# Side-chain requirements of a nanobody designed against RelE

The target is the addiction module toxin RelE from the Microgenomates group.

Target sequence: MRLTILGSARKQLKGLPKFKQIIVSQKIRALTTGKQISNVETLSGYRSVYRVRVGDYRIVYKRTIDEVCVVVIGHRKEAYKLLERLLG

Starting nanobody, numbered sequentially rather than by an antibody scheme: QGQLVESGGGLVQPGGSLRLSCADAGSTLRYYHVGWYRQAPGKERELVARIKIFGKINYADFVKGRFTISRDNAKSTLYLQMNSLKPEDTAMYYCAKEELGGKPGDEIYWGQGTRVTVSA

Here is the predicted structure of the unmutated complex.
């Protein structure tokens, strides 16, 4: 399964403390394995858009049959603000 | 990156219709906000319609109800169905891919434009 991390999400990832970058990166890689992932929710009103929790952090991604596309990464409050701007 | 190619423009009478197409050879439309802009001679380029990355559609006030934007991700093509055309709609129409992030300086990738002329 292909993994795409959009530029804004890549910048958000690099902005995390190094320890959190490692944990979040491990979760992102797990999204591509096809195995069940805990703490995953659909994002209401949006087809194939999901949110997964890693502690106080959130990863928002779009999943198709052959791709995981990571759009937003951040602390739960920051992730909501960024997502609201994207949704508009 | 000159990968966006618009087509479908032309000369049409008032009240007529046109369908604009924008092909993206890079097949990357799904990763951007995508939209149509227009520019009449002597005026600044202005938004006509946009599809945001998760599917929300925004129309400029002047075109709401007459134009419909749509996208076919399998063909990596963006469309603008233009109905009830008016002489005021005469302009160059441009396809755009807009980077996400919502900050100043985010890049917009433009096509070459297709001309629409509405006159009797």
């Amino acid at each position: 399964m292909r993994l795409t991390i959009l530029g804004s999400a890549r910048k958000q990832l690099k902005g995390l403390p190094k320890f959190k970058q490692i944990i979040v990166s491990q979760k992102i890689r797990a999204l591509t394995t096809g195995k069940q992932i805990s703490n995953v929710e659909t994002l209401s009103g949006y087809r194939s858009v999901y949110r997964v929790r890693v502690g106080d952090y959130r990863i928002v991604y779009k999943r198709t049959i052959d791709e995981v596309c990571v759009v937003v990464i951040g602390h739960r409050k920051e992730a909501y603000k960024l997502l609201e701007r994207l949704l508009g | 990156q000159g990968q966006l190619v618009e087509s479908g423009g032309g000369l049409v009478q008032p009240g007529g219709s046109l369908r604009l197409s924008c092909a993206d050879a890079g097949s990357t439309l799904r990763y951007y906000h995508v939209g149509w802009y227009r520019q009449a001679p002597g005026k600044e380029r202005e938004l006509v319609a946009r599809i945001k990355i998760f599917g929300k559609i925004n129309y400029a006030d002047f075109v709401k109800g007459r134009f419909t934007i749509s996208r076919d991700n399998a063909k990596s093509t963006l469309y603008l169905q233009m109905n009830s055309l008016k002489p005021e709609d005469t302009a160059m129409y441009y396809c755009a891919k807009e980077e996400l992030g919502g900050k100043p300086g985010d890049e917009i990738y433009w096509g070459q434009g297709t001309r629409v002329t509405v006159s009797a």

All structures and binding changes described here are computational predictions, and none has been checked by experiment.

## CDR2 and the target's C-terminus

With the CDR2 edit K52F, the nanobody is expected to be a stronger binder. The starting design cannot be placed reliably on the target, whereas the variant sets Phe52 against the target's terminal residues, Leu87 and Gly88. An aromatic ring probably suits this leucine and the exposed backbone beside it better than a flexible, charged lysine does. The variant becomes the working design.

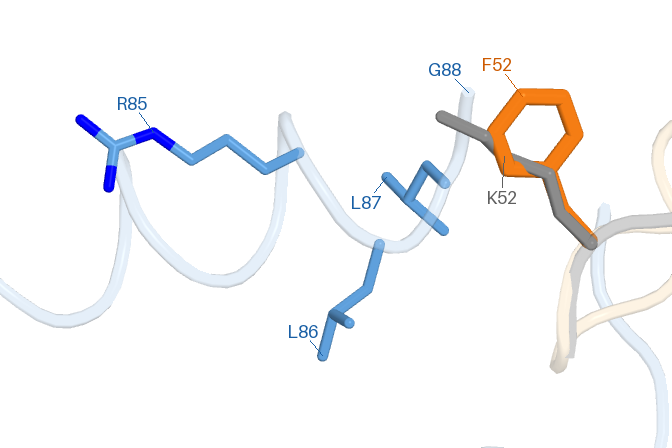
K52F beside target Arg85, Leu86, Leu87 and Gly88, with the old side chain in gray, the new one in orange and target residues in blue. These views use one predicted model apiece and draw its polar contacts as dashes; the text goes by what most predictions agree on, which may be fewer bonds.

The nearby edit K56R leaves computed binding essentially unchanged. Both side chains lie against target Gly88 and form a hydrogen bond to its backbone, so either long, basic residue appears adequate here. The working design keeps Lys56.

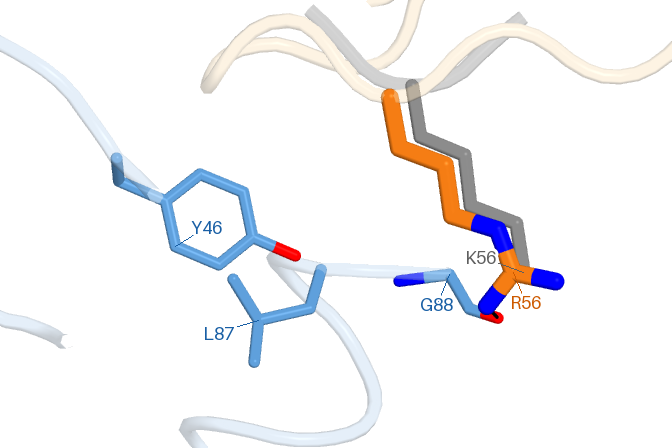
K56R with target Tyr46, Leu87 and Gly88.

## The CDR loops around Leu6 and Leu86 of the target

P104G, in CDR3, ranks worse and is not retained. Pro104 has no persistent contact with the target, yet the glycine variant lacks a dependable pose. The contacts do not explain this, although proline may restrain the loop in a useful shape.

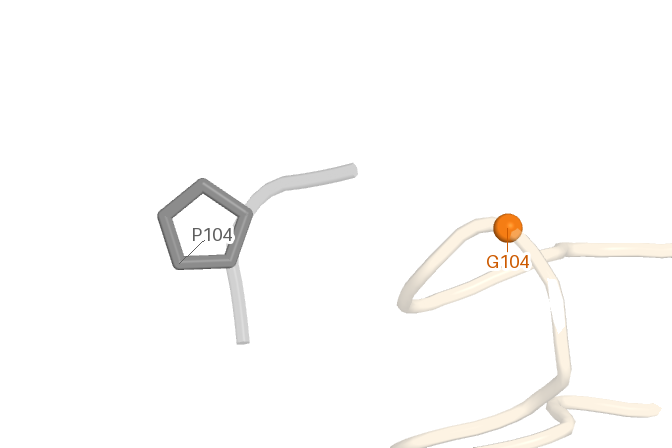
P104G laid onto the earlier design's pose, with no target residue close enough to be drawn.

Computed binding goes down sharply with the CDR1 edit Y31K. Tyr31 rests on target Thr4, Leu6, Glu67 and Cys69 and hydrogen-bonds to Glu67, while the lysine variant has no well-defined placement. Lysine could in principle pair with the glutamate, but it apparently cannot replace a broad ring on this surface, which is formed mostly by strands. Tyr31 stays.

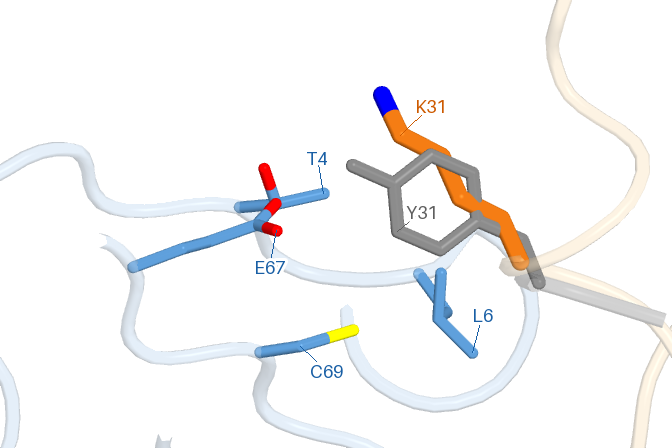
Y31K with target Thr4, Leu6, Glu67 and Cys69.

The I53Q variant, altered in CDR2, is expected to be a much weaker binder and is set aside. Ile53 makes a hydrophobic contact with target Leu86, and with glutamine the pose becomes uncertain. A polar amide is probably a poor partner for that leucine.

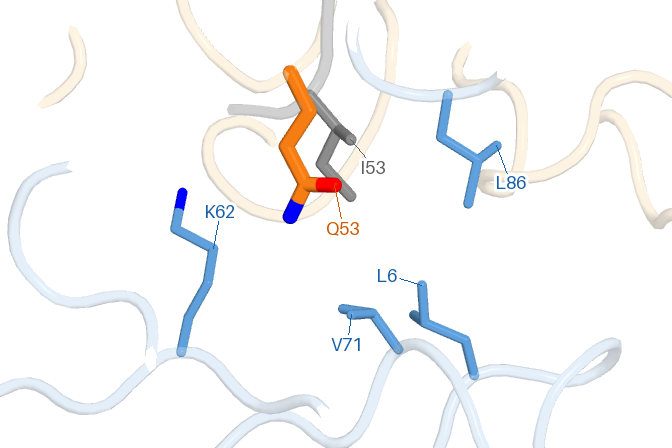
I53Q among target Leu6, Lys62, Val71 and Leu86.

With L100V, in CDR3, computed binding goes up by a large margin, and the edit enters the working design. Valine contacts target Leu86 just as leucine does, and the gains appear elsewhere. Binder Glu99 forms a salt bridge with target Lys11, and the backbone of binder Gly102 hydrogen-bonds to target Arg85. The shorter, β-branched side chain may let the loop settle against these helical residues while preserving its hydrophobic contact.

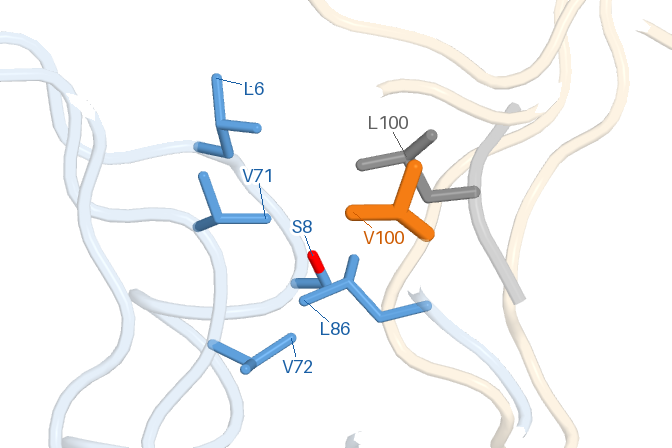
L100V with target Leu6, Ser8, Val71, Val72 and Leu86.

## The CDR1 contacts

Y31K, now made in the design carrying Val100, ranks worse and is again dropped. This time a pose is available, and it shows Lys31 touching target Leu6 but losing the tyrosine's contacts with Thr4, Glu67 and Cys69. No salt bridge replaces the hydrogen bond to Glu67. Binder Val100 gains a contact with target Val71, which evidently does not compensate.

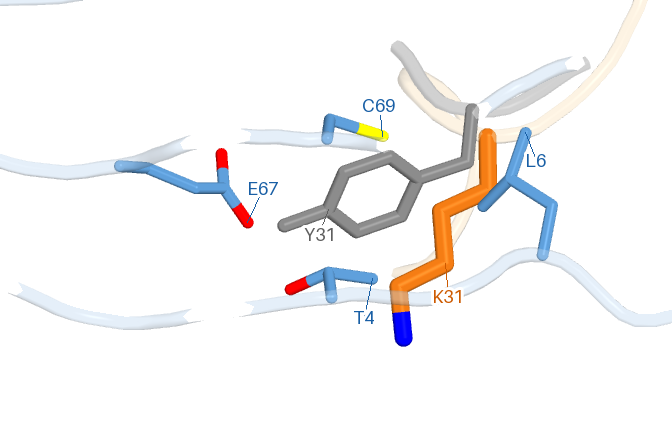
Y31K in the Val100 background, with target Thr4, Leu6, Glu67 and Cys69.

Further along CDR1, H33N ranks far worse than the working design. His33 hydrogen-bonds to the backbone of target Arg85 and leans on Leu86, whereas asparagine holds no lasting contact, perhaps because it falls short of them. The salt bridge from binder Glu99 to target Lys11 also disappears, although binder Val100 gains a contact with target Leu6 and a backbone hydrogen bond to Ser8.

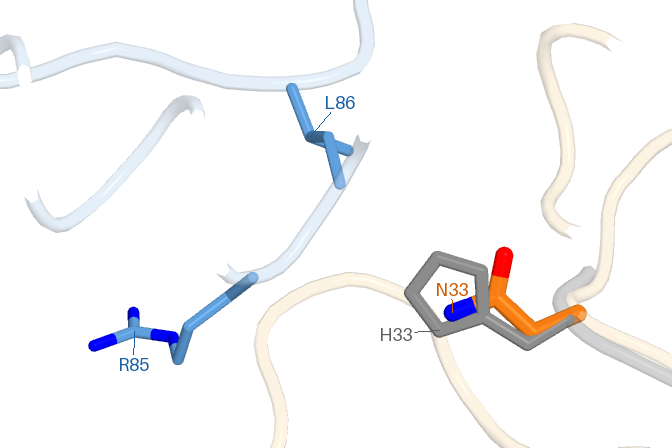
H33N beside target Arg85 and Leu86.

At the same position, H33F is expected to give a much weaker binder. Phenylalanine supplies a ring but cannot form histidine's hydrogen bond, and the variant cannot be positioned with confidence. Taken with the asparagine result, this suggests that the site needs a compact ring and a polar group together. His33 is kept.

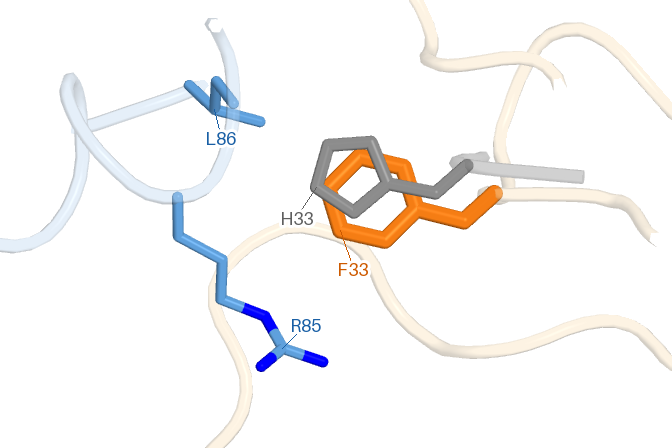
H33F beside target Arg85 and Leu86.

## CDR3 and the target's helices

Computed binding goes down with E99I, so the working design retains glutamate. Isoleucine gives up the salt bridge to target Lys11 and finds no stable contact of its own. The hydrogen bond from binder Gly102 to target Arg85 is also lost, while the backbone of binder Val100 gains one to target Ser8. Charge pairing seems more useful here than hydrophobic bulk.

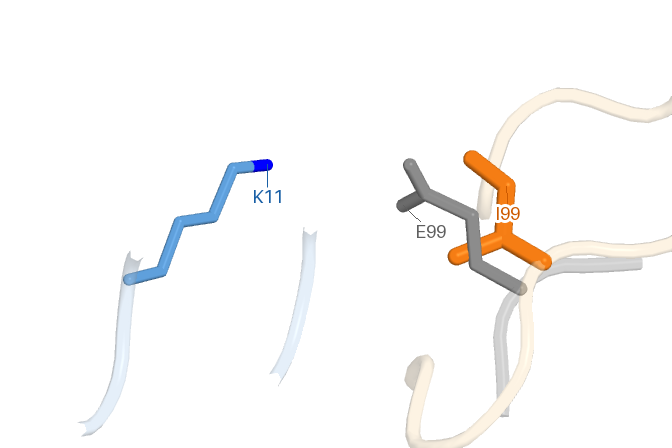
E99I with target Lys11.

The G105K variant ranks worse and is not carried forward. The backbone of Gly105 hydrogen-bonds to target Lys11, but lysine at this position makes no sustained contact, and binder Glu99 loses its salt bridge too. An added positive charge may be unwelcome near Lys11, or the loop may need glycine's conformational freedom. The bond between binder Val100 and target Ser8 appears again without offsetting these losses.

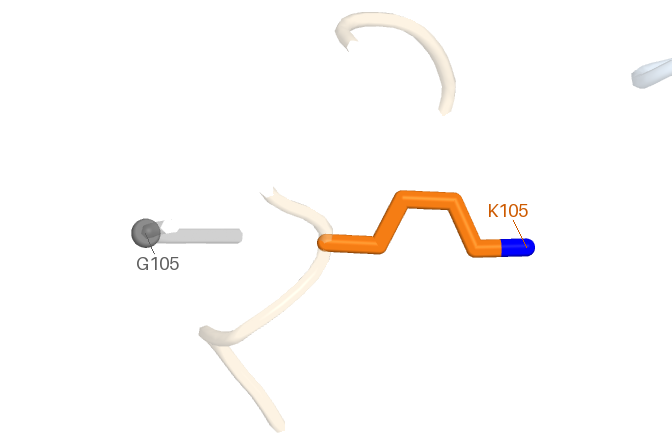
G105K with the old binder laid onto the new pose and no target residue near enough to be drawn.

K103T is expected to make a stronger binder, and this variant becomes the working design. Lysine and threonine alike only graze target Gln12 and Arg85, so their own contacts do not account for the difference. Around them, target Ser8 gains hydrogen bonds from binder Asp106 and from the backbones of Val100 and Gly101. A shorter, uncharged residue near Arg85 may allow the loop to seat more closely.

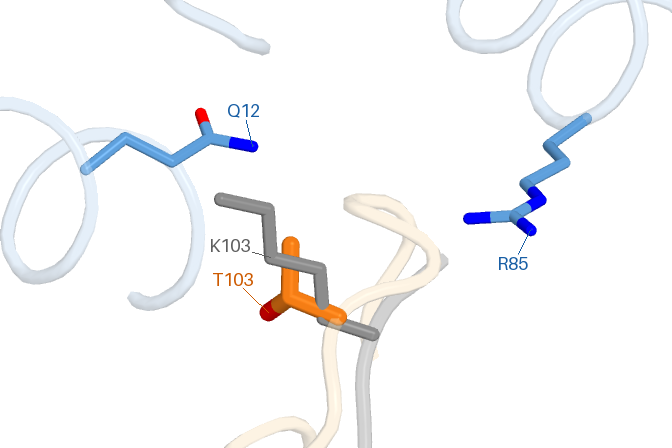
K103T with target Gln12 and Arg85.

## Contacts along the C-terminal helix and at Ser8 of the target

In CDR2, F52S sends computed binding far down. Serine removes the ring that lies against target Leu87 and Gly88, and no reliable pose remains. Since both lysine and serine fare worse than phenylalanine, the benefit of Phe52 probably comes from its large nonpolar surface and not merely from the removal of a charge. Phe52 stays.

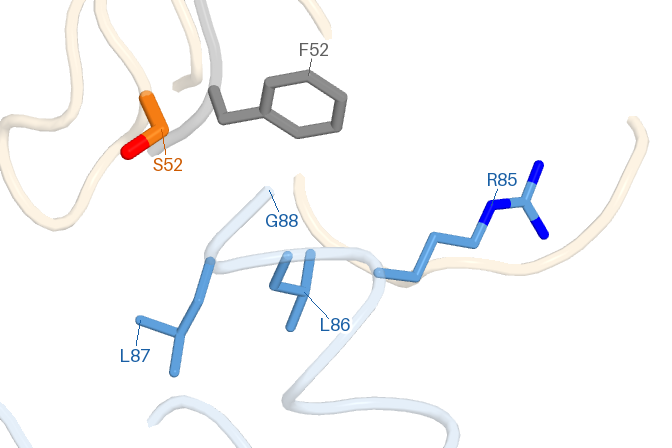
F52S with target Arg85, Leu86, Leu87 and Gly88.

The CDR1 edit H33E ranks worse and is discarded. Glutamate loses the hydrogen bond to the backbone of target Arg85, forms no salt bridge with its side chain and only brushes Leu86. The wider interface shifts as well. Binder Arg30 pairs with target Glu67, the backbone of binder Ile53 bonds to target Lys62, and binder Phe54 reaches target Val60. In exchange, binder Phe52, Glu99 and Gly101 lose their respective contacts with target Leu87, Lys11 and Ser8, which suggests that His33 helps hold the loops in register.

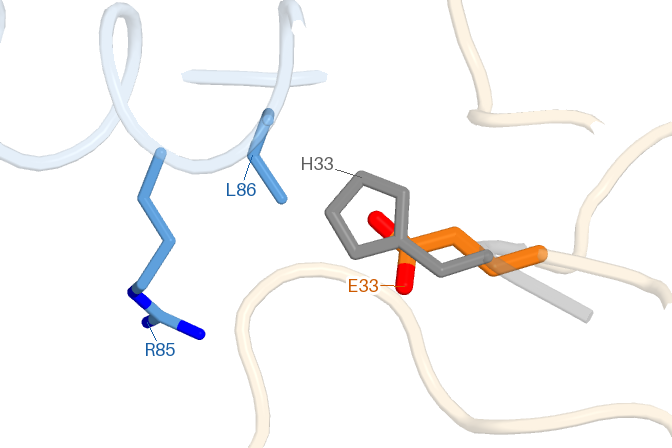
H33E beside target Arg85 and Leu86.

With G101L, in CDR3, the nanobody is expected to be a far weaker binder, and the edit is not kept. Leucine meets target Leu82 and Leu86 but forfeits glycine's backbone hydrogen bond to Ser8. Binder His33 loses its bond to target Arg85, binder Phe52 leaves target Leu87, and the salt bridge to target Lys11 breaks. The contacts of binder Arg30 and Phe54 seen with H33E reappear. The bulky side chain probably gains its packing by displacing the rest of the binder.

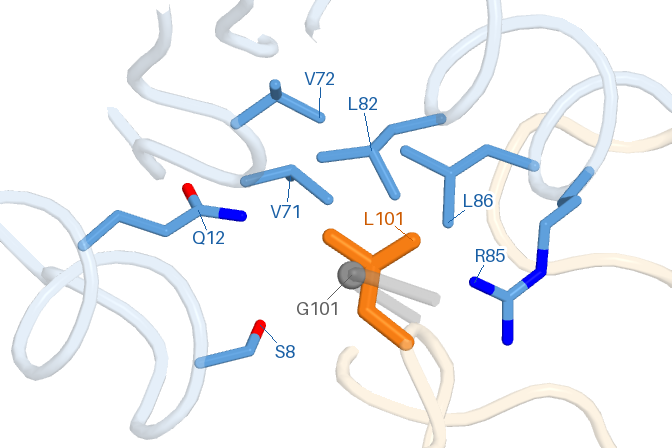
G101L among target Ser8, Gln12, Val71, Val72, Leu82, Arg85 and Leu86.

At the same site, computed binding goes up with G101A, which joins the working design. Ala101 preserves the backbone hydrogen bond to target Ser8 and adds one to Arg85, while binder Gly102 loses its own bond to that arginine. A methyl group seems small enough to fit where leucine is disruptive, and it may also steady the loop.

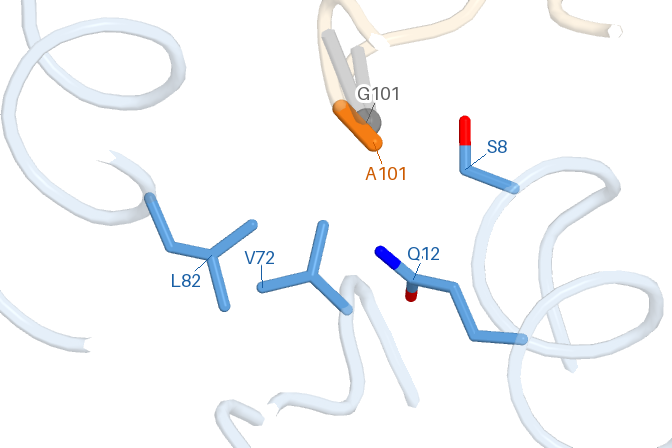
G101A with target Ser8, Gln12, Val72 and Leu82.

## The assembled interface

The best design overall combines K52F, L100V, G101A and K103T. It ranks far better than the starting nanobody, and its interface is predicted with confidence.

Final sequence: QGQLVESGGGLVQPGGSLRLSCADAGSTLRYYHVGWYRQAPGKERELVARIFIFGKINYADFVKGRFTISRDNAKSTLYLQMNSLKPEDTAMYYCAKEEVAGTPGDEIYWGQGTRVTVSA

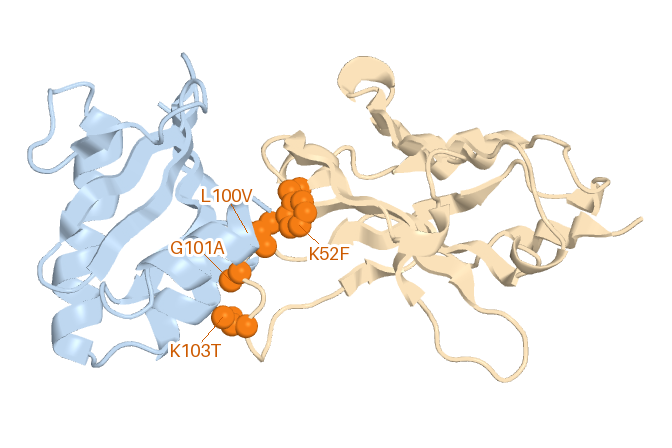
The final complex, with the target in pale blue, the binder in pale orange and the side chains that differ from the start as orange spheres.

The predictions favor a binder that covers the target's C-terminal leucines with nonpolar CDR2 side chains: an aromatic ring at position 52 and an aliphatic residue at 53. Binder Phe54, which no edit tests, extends this patch over target Tyr46, Val49, Val71, Leu86 and Leu87. Either lysine or arginine serves at position 56, beside target Gly88. In CDR1, the favored residues combine packing with a hydrogen bond, Tyr31 at the surface around target Glu67 and His33 at target Arg85 and Leu86.

In CDR3, the predictions favor an acidic residue at position 99 facing target Lys11, together with compact side chains at Val100, Ala101 and Thr103. These appear to let the loop's backbone reach target Ser8 and Arg85, with binder Asp106 also bonding to Ser8. Pro104 and Gly105 are best retained, possibly for the shape they give the loop. The changes to avoid are polar replacements at 52 and 53, lysine at 31 or 105, loss of the charge at 99, a bulky residue at 101, and asparagine, phenylalanine or glutamate at 33. New contacts gained at the expense of this network do not raise computed binding in these variants.